Side-chain swaps in a minibinder against an alpha/beta fold hydrolase

The binder covered a largely helical surface of an alpha/beta fold hydrolase, where hydrophobic side chains lay between polar and charged ones. The structures were predictions, and every change in binding was a computational model's assessment of them, not a measurement.

Target sequence: MVAEKTSQQPEEAGRGPDDPMLWPFAAAKLAMDACFWWLERSPTEQGESELPWTTSGTVALELATMRLRDCAPTRSGQPALICAPYALHRALIADFAPGHSVVQSLQQGGIDRVYLTDWRSATPEMRHLSIDSYLSDLNVAVDEIGAPVDLVGLCQGGWLSLLYAARFPAKVRRLVLVGAPVDLSVESRLAQLARNAPEMVYDQLVARGGGNVSGEEMLHVWSKVPGPDDIAAALQRDLSDEEGAALLARFDRWNSETLNLPGTYYLQIVNWIFRENRIASGHFTALGRAIDLRDVKAPVFMLAGLDDNVVPAAQAFATGKLLGTPPAFVAARSEPSDHLGLFMGARTHAHAWPRIAEWLRNDLSGVLARSA

Starting binder: GLSRKEYIEVQEILLEMYKFLLKIFGDEYKKEGTEESKKEYEEHKKQYEQSKKKLKILLEQDKNGKWNYLED

The predicted pose of the binder on its target:
Amino acid sequence: MVAEKTSQQPEEAGRGPDDPMLWPFAAAKLAMDACFWWLERSPTEQGESELPWTTSGTVALELATMRLRDCAPTRSGQPALICAPYALHRALIADFAPGHSVVQSLQQGGIDRVYLTDWRSATPEMRHLSIDSYLSDLNVAVDEIGAPVDLVGLCQGGWLSLLYAARFPAKVRRLVLVGAPVDLSVESRLAQLARNAPEMVYDQLVARGGGNVSGEEMLHVWSKVPGPDDIAAALQRDLSDEEGAALLARFDRWNSETLNLPGTYYLQIVNWIFRENRIASGHFTALGRAIDLRDVKAPVFMLAGLDDNVVPAAQAFATGKLLGTPPAFVAARSEPSDHLGLFMGARTHAHAWPRIAEWLRNDLSGVLARSA
Amino acid sequence: GLSRKEYIEVQEILLEMYKFLLKIFGDEYKKEGTEESKKEYEEHKKQYEQSKKKLKILLEQDKNGKWNYLED
């Protein structure tokens, strides 16, 4: 009897490749994928409280999809709405810590009314919610605040804000896009992944999540566990002291505590936004209307990171050329920042966010009159 | 243009995606044991091994300074 070749043996050494560079992720991923191990070690369900907000606030509106957070001490003045990314993490990305908060930077820059979309983790009943569902609820939030708003879109909140501004241009006074993926024809890691990913991987993520996508499983498929040096780069701060240790622990908790996404919403993003590039190519329908980005005529400020390897500066800035906004009203700024540093970095908050707040407050009438 | 480092990172993520699919279809084959499930498992194993081989070649080319995986 000739010994059978091992070609039919499954990979029984867990998920660990032989590559030493992947070993830490394979081991952590295996532990999280092992239902027995994970269920035996799920203290998050028993004793962990939600990380607290940095900025005081109240819930102005509660929907199945979001809590609209009112961070303002007063209700007078032009409102700003921060559209946080609805991807893997809580909206604490916009209000992470003192010196690391979009909310606080806008307030310190003189924006008296600041609101934040605190997106909620998807429940099983939410599995069929779509991009239209989230645009509709964003519109409910804008009406609660009182249109028009200054809309500040962060990362994936950026393409959602852009769709909103194109669909309801009269409701958006000014648009701020921060590290926002829109035109995937501009080369990036996301563009490469969208083109080359095995098509079944996303369907399998939805199936494993019972019709939703588990944010926890998403992280383990596509990301590395950030180490202290990665976190220090994102926060743009030396974290070697006692205060730094507290920030590291806070970041680890925020990063590990994920949101679930509706399966329909997630697959629309993968297929319509990333693979088919529907927003930038003019093939997106939102709330029953074909979207034309040239209908966005509001002043636009784009912030991009020179070290952003998720949304390269070239991709972020390409958005401005798709809009109907006159060139005199398109502002663009780059920072020496990676992707997360745009939202959380201490240097970005010292240098870029004060300029954004000033830009939101500036009287553009002189520039507008010259353009007229 | 992606840098060499960025292109390698994309290939590492793709390898993890193929590994994920290999586990799913391996578990399905163990459960069902049909000829169809075996064929599907073997196809995913082939895709995983091809991705792993590509990554190994890229890492060797990067180490040796002989990078030639610019987009054709």

The 72-residue binder laid its first helix along this surface, from target R189 to target M200 and R208. Each trial modified the parent, meaning the best design so far.

1. Swapping E to Q at position 9, E to R at 12, F to M at 20 and L to H at 21 was expected to hurt badly. No reliable pose emerged. In the parent, E9 formed a salt bridge with target R189, while F20 and L21 packed around target V201. Losing either kind of interaction could have been responsible.

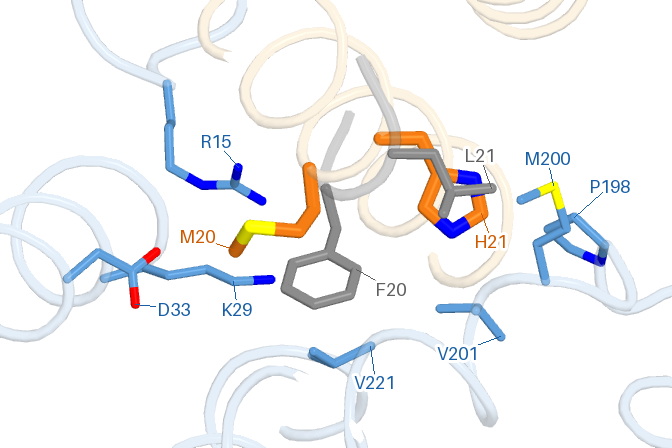
F to M at 20 and L to H at 21 are laid onto the parent's pose near target M200, V201 and V221, with old side chains gray, new ones orange and target residues blue. Here and below, any dashes link polar atoms that lie close in one sampled model; a bond that most other predictions lack is treated as absent in the text.

2. With Y to R at position 7, E to L at 16, L to P at 22 and L to R at 55, the design underperformed severely in silico. It could not be placed confidently, although none of the replaced residues had made substantial target contact. Proline may have disrupted the binding helix.

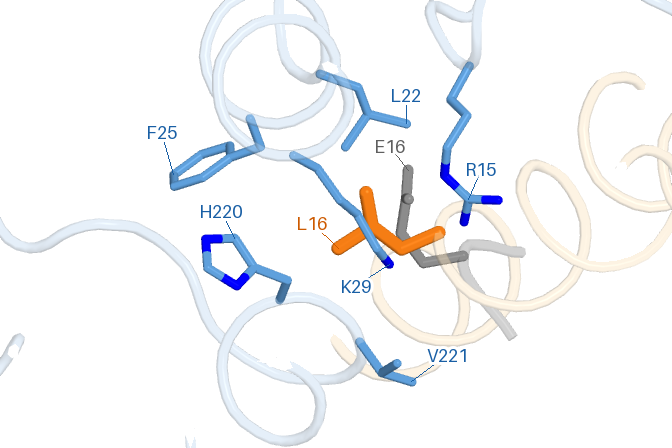
E to L at 16 is laid onto the parent's pose near target K29 and V221.

3. The combination of E to L at position 12, L to V at 21, K to R at 30 and K to M at 38 underperformed in silico. Only position 21 touched the target. Valine kept target P198 and V201 but lost M200 and Q204, suggesting that leucine's reach mattered.

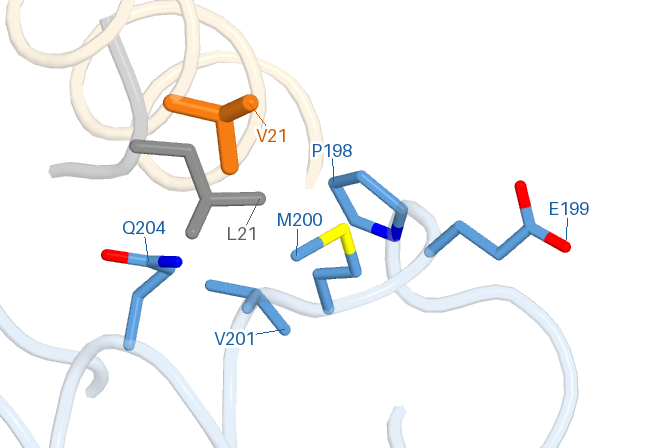
L to V at 21 appears with target P198, M200, V201 and Q204.

4. Changing E to D at position 6, E to G at 16, K to Y at 52 and D to N at 72 was expected to help, and this became the parent. In a shifted pose, the shorter D6 stayed against target R189 and added a hydrogen bond to target N309. G16 gave up only glancing contacts, and the other two made no steady ones. The new bond was a plausible contributor, though never isolated.

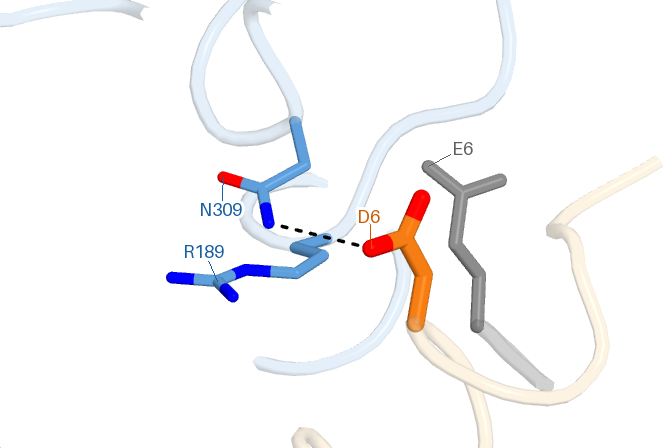
E to D at 6 appears with target R189 and N309.

5. Swaps of K to R at position 45, Y to R at 52 and K to R at 53 made little predicted difference and were not kept. None of these second-helix positions engaged the target steadily, before or after.

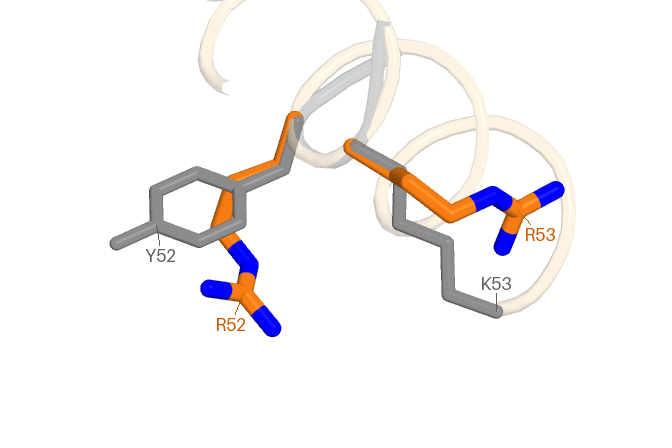
Y to R at 52 and K to R at 53 are shown with the old binder laid onto the new pose.

6. Together, D to T at position 6, I to L at 13, L to F at 21 and K to V at 23 underperformed heavily in silico. Without a dependable pose, the cause stayed uncertain. Three interface residues had changed at once: D6 had bonded to target N309, I13 had rested on target L193, and L21 had occupied a site where a rigid ring might fit poorly.

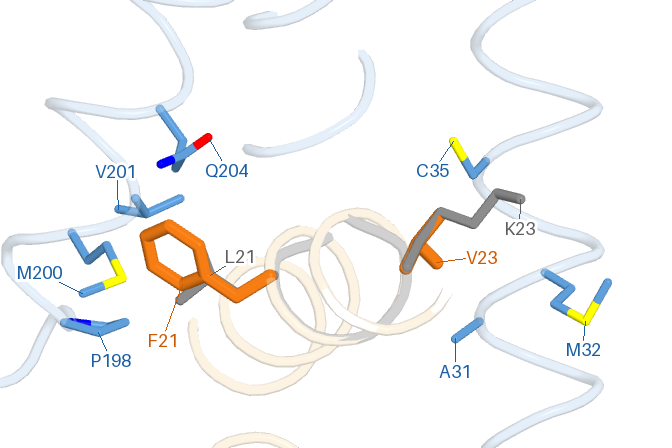
L to F at 21 and K to V at 23 are laid onto the parent's pose near target P198, M200 and Q204.

7. Replacing L with Y at position 2, along with Y to Q at 18 and K to R at 23, was expected to hurt. Position 2 lost target E187 and R189, D6 also slipped off that arginine, and Q18 only grazed target P198. R23 sat near target R208, possibly adding repulsion to the lost packing.

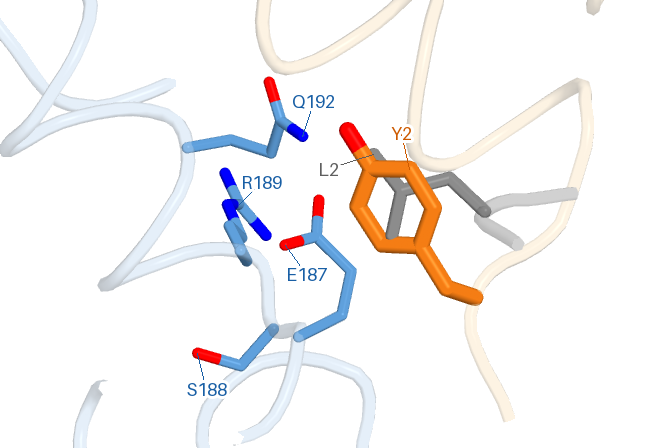
L to Y at 2 appears near target E187, S188, R189 and Q192, with the old binder laid onto the new pose.

8. A trial of L to Y at position 2, D to Y at 6 and K to L at 53 underperformed in silico. Y2 hydrogen-bonded to target Q192, and Y6 to the backbone of target S188 and R189. These gains apparently did not offset thinner packing at position 2 and the lost bond to target N309.

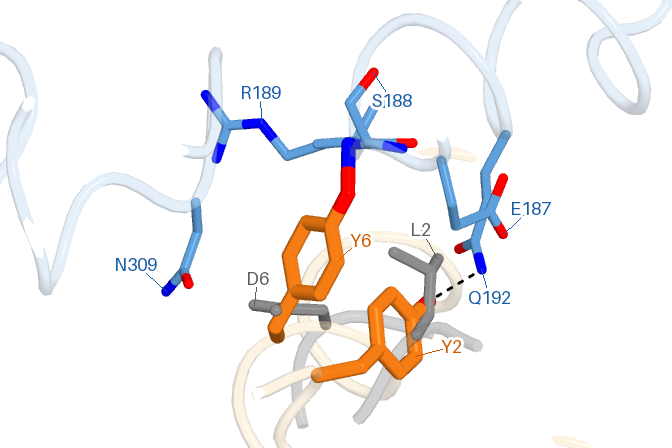
D to Y at 6 and L to Y at 2 appear with target S188, R189, Q192 and N309.

9. Swapping L to A at position 21, E to F at 49, K to L at 53 and K to E at 56 was expected to hurt greatly. Alanine lost all of leucine's steady contacts, and binder D6, L14 and M17 also lost packing as the pose moved. The other swaps lay outside the interface, pointing to the truncated side chain.

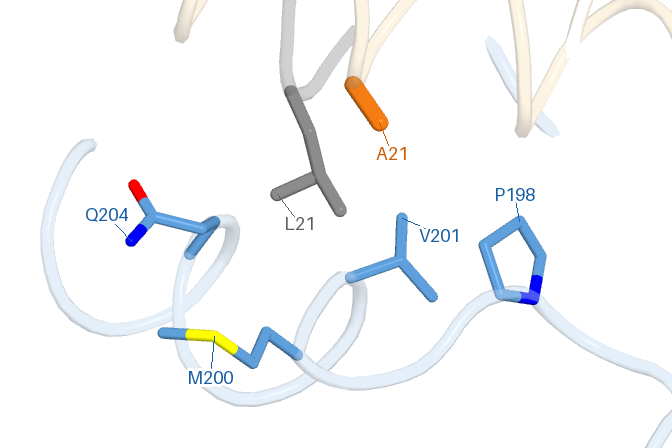
L to A at 21 appears with target P198, M200, V201 and Q204.

10. The variant with D to E at position 6, V to L at 10 and F to V at 25 underperformed in silico. E6 lost target R189 and the hydrogen bond to target N309, while the smaller V25 scarcely reached target M200. L10 kept valine's partners. Extra contacts from binder M17 seemingly did not compensate.

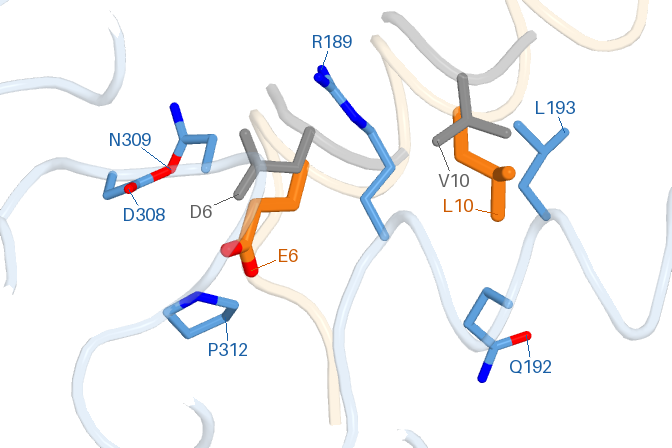
V to L at 10 and D to E at 6 appear with target R189, Q192, L193 and N309.

11. After K to L at position 19, E to Q at 49 and Y to Q at 52, predicted binding was essentially unchanged, and the parent stayed. Q52 brushed target M21, but otherwise these positions remained clear of the interface.

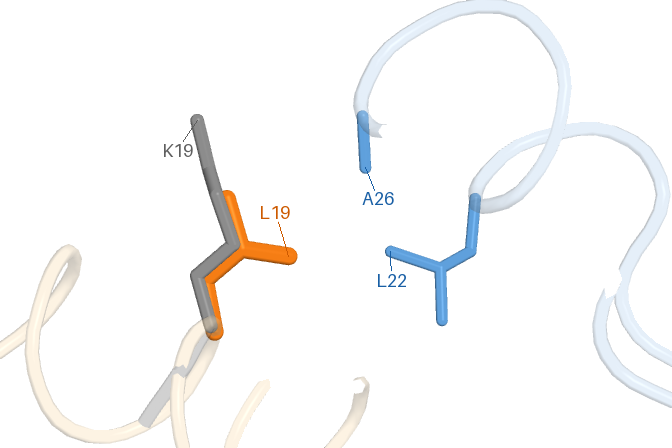
K to L at 19 appears near target L22 and A26, with the old binder laid onto the new pose.

12. Changing L to Q at position 14, K to Q at 19 and E to K at 49 was expected to hurt. Q14 hydrogen-bonded to the backbone of target N196 but abandoned target L193 and A197. That hydrophobic packing was probably worth more than the bond or the new contacts of Q19 with target F25 and K49 with target E12.

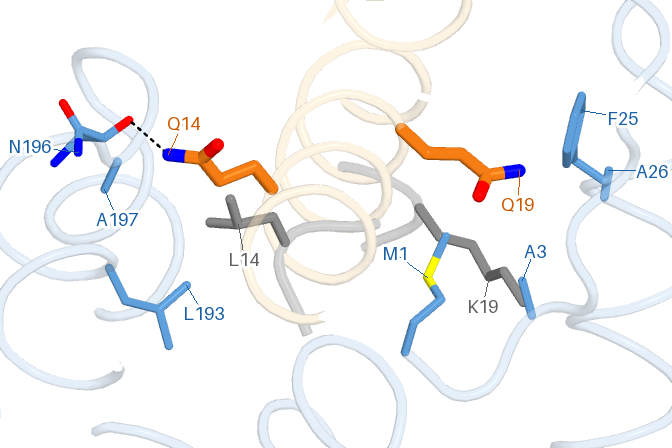
L to Q at 14 and K to Q at 19 appear with target F25, L193, N196 and A197.

13. With M to F at position 17, Y to F at 18 and E to R at 40, the binder underperformed in silico. F17 traded target W222 for V221, F18 kept target P198, and position 40 lost a faint touch on target M200. Flexible methionine may have followed this hydrophobic surface better than a ring.

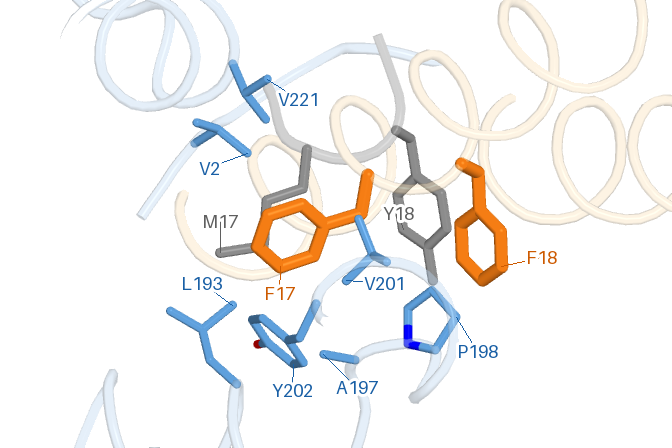
M to F at 17 and Y to F at 18 appear with target A197, P198, V201 and V221.

14. Swaps of L to V at position 2, Y to F at 18 and F to W at 25 were expected to hurt. Both aromatic replacements kept their partners. The shorter V2 held only target Q192, however, and D6 lost target R189, suggesting a loosened N-terminal end.

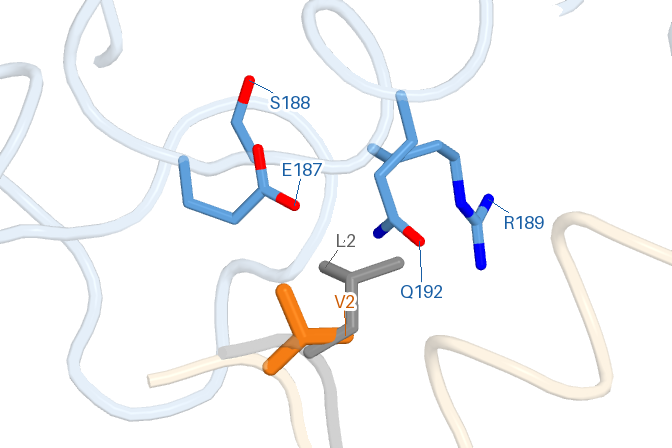
L to V at 2 appears with target E187, S188, R189 and Q192.

15. The design with R to I at position 4, Y to H at 18 and L to I at 70 outperformed the parent in silico and replaced it. H18 rested on target P198 as tyrosine had, and neither isoleucine made steady contact. As the pose shifted, binder Y7 took over target Q192 from L2. These contacts did not clearly explain the gain.

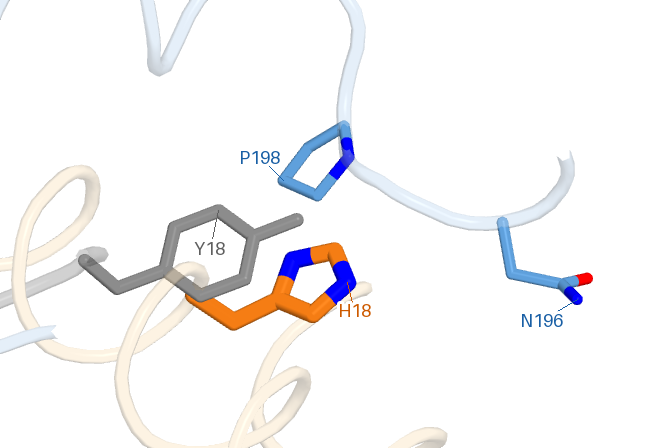
Y to H at 18 appears with target N196 and P198.

16. Swapping S to T at position 3, Q to H at 11 and L to Y at 22 was roughly neutral in silico, so the parent was retained. Y22 reached target P17, outside the main site, without evident benefit. The other two stayed off the target.

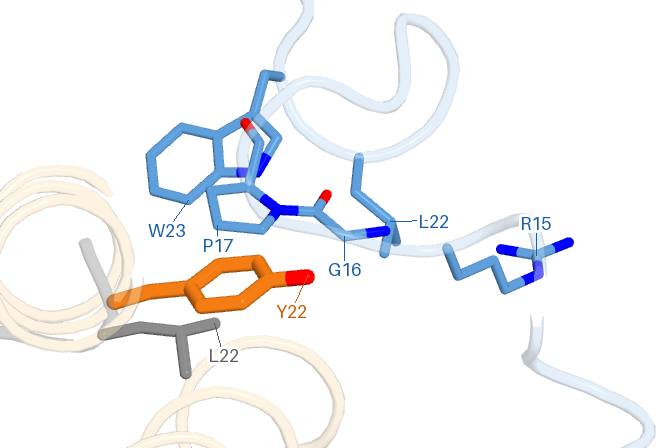
L to Y at 22 appears with target R15, P17 and W23.

The best design came from trial 15 and far outperformed the start in silico, with a confidently predicted interface. It carried D6, G16, Y52 and N72 from trial 4, plus I4, H18 and I70.

Final binder: GLSIKDYIEVQEILLGMHKFLLKIFGDEYKKEGTEESKKEYEEHKKQYEQSYKKLKILLEQDKNGKWNYIEN

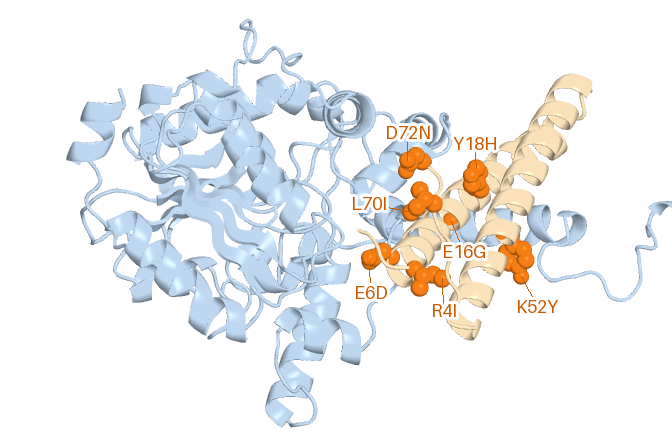
The final complex is shown with the target pale blue, the binder pale orange and side chains that differ from the start as orange spheres.

The predictions favored a continuous hydrophobic face on the binder's first helix. V10, I13 and L14 covered target L193, flexible M17 reached target W222, and F20, L21, I24 and F25 covered the stretch from target M200 to R208. Leucine appeared best suited to positions 2 and 21, since every design replacing either fared worse, though always with other swaps. A ring at 18, histidine in the best design, maintained packing on target P198.

Around that face, the favored design used acids: a short D6 for target R189 and N309, E9 for target R189, and E12 for target K224. The predictions argued against shortening the packing residues, trading hydrophobic contact for a hydrogen bond, or putting proline in the binding helix. Positive charge near target R208 also deserved caution, although binder K23 remained there. Swaps confined to positions away from the interface offered little.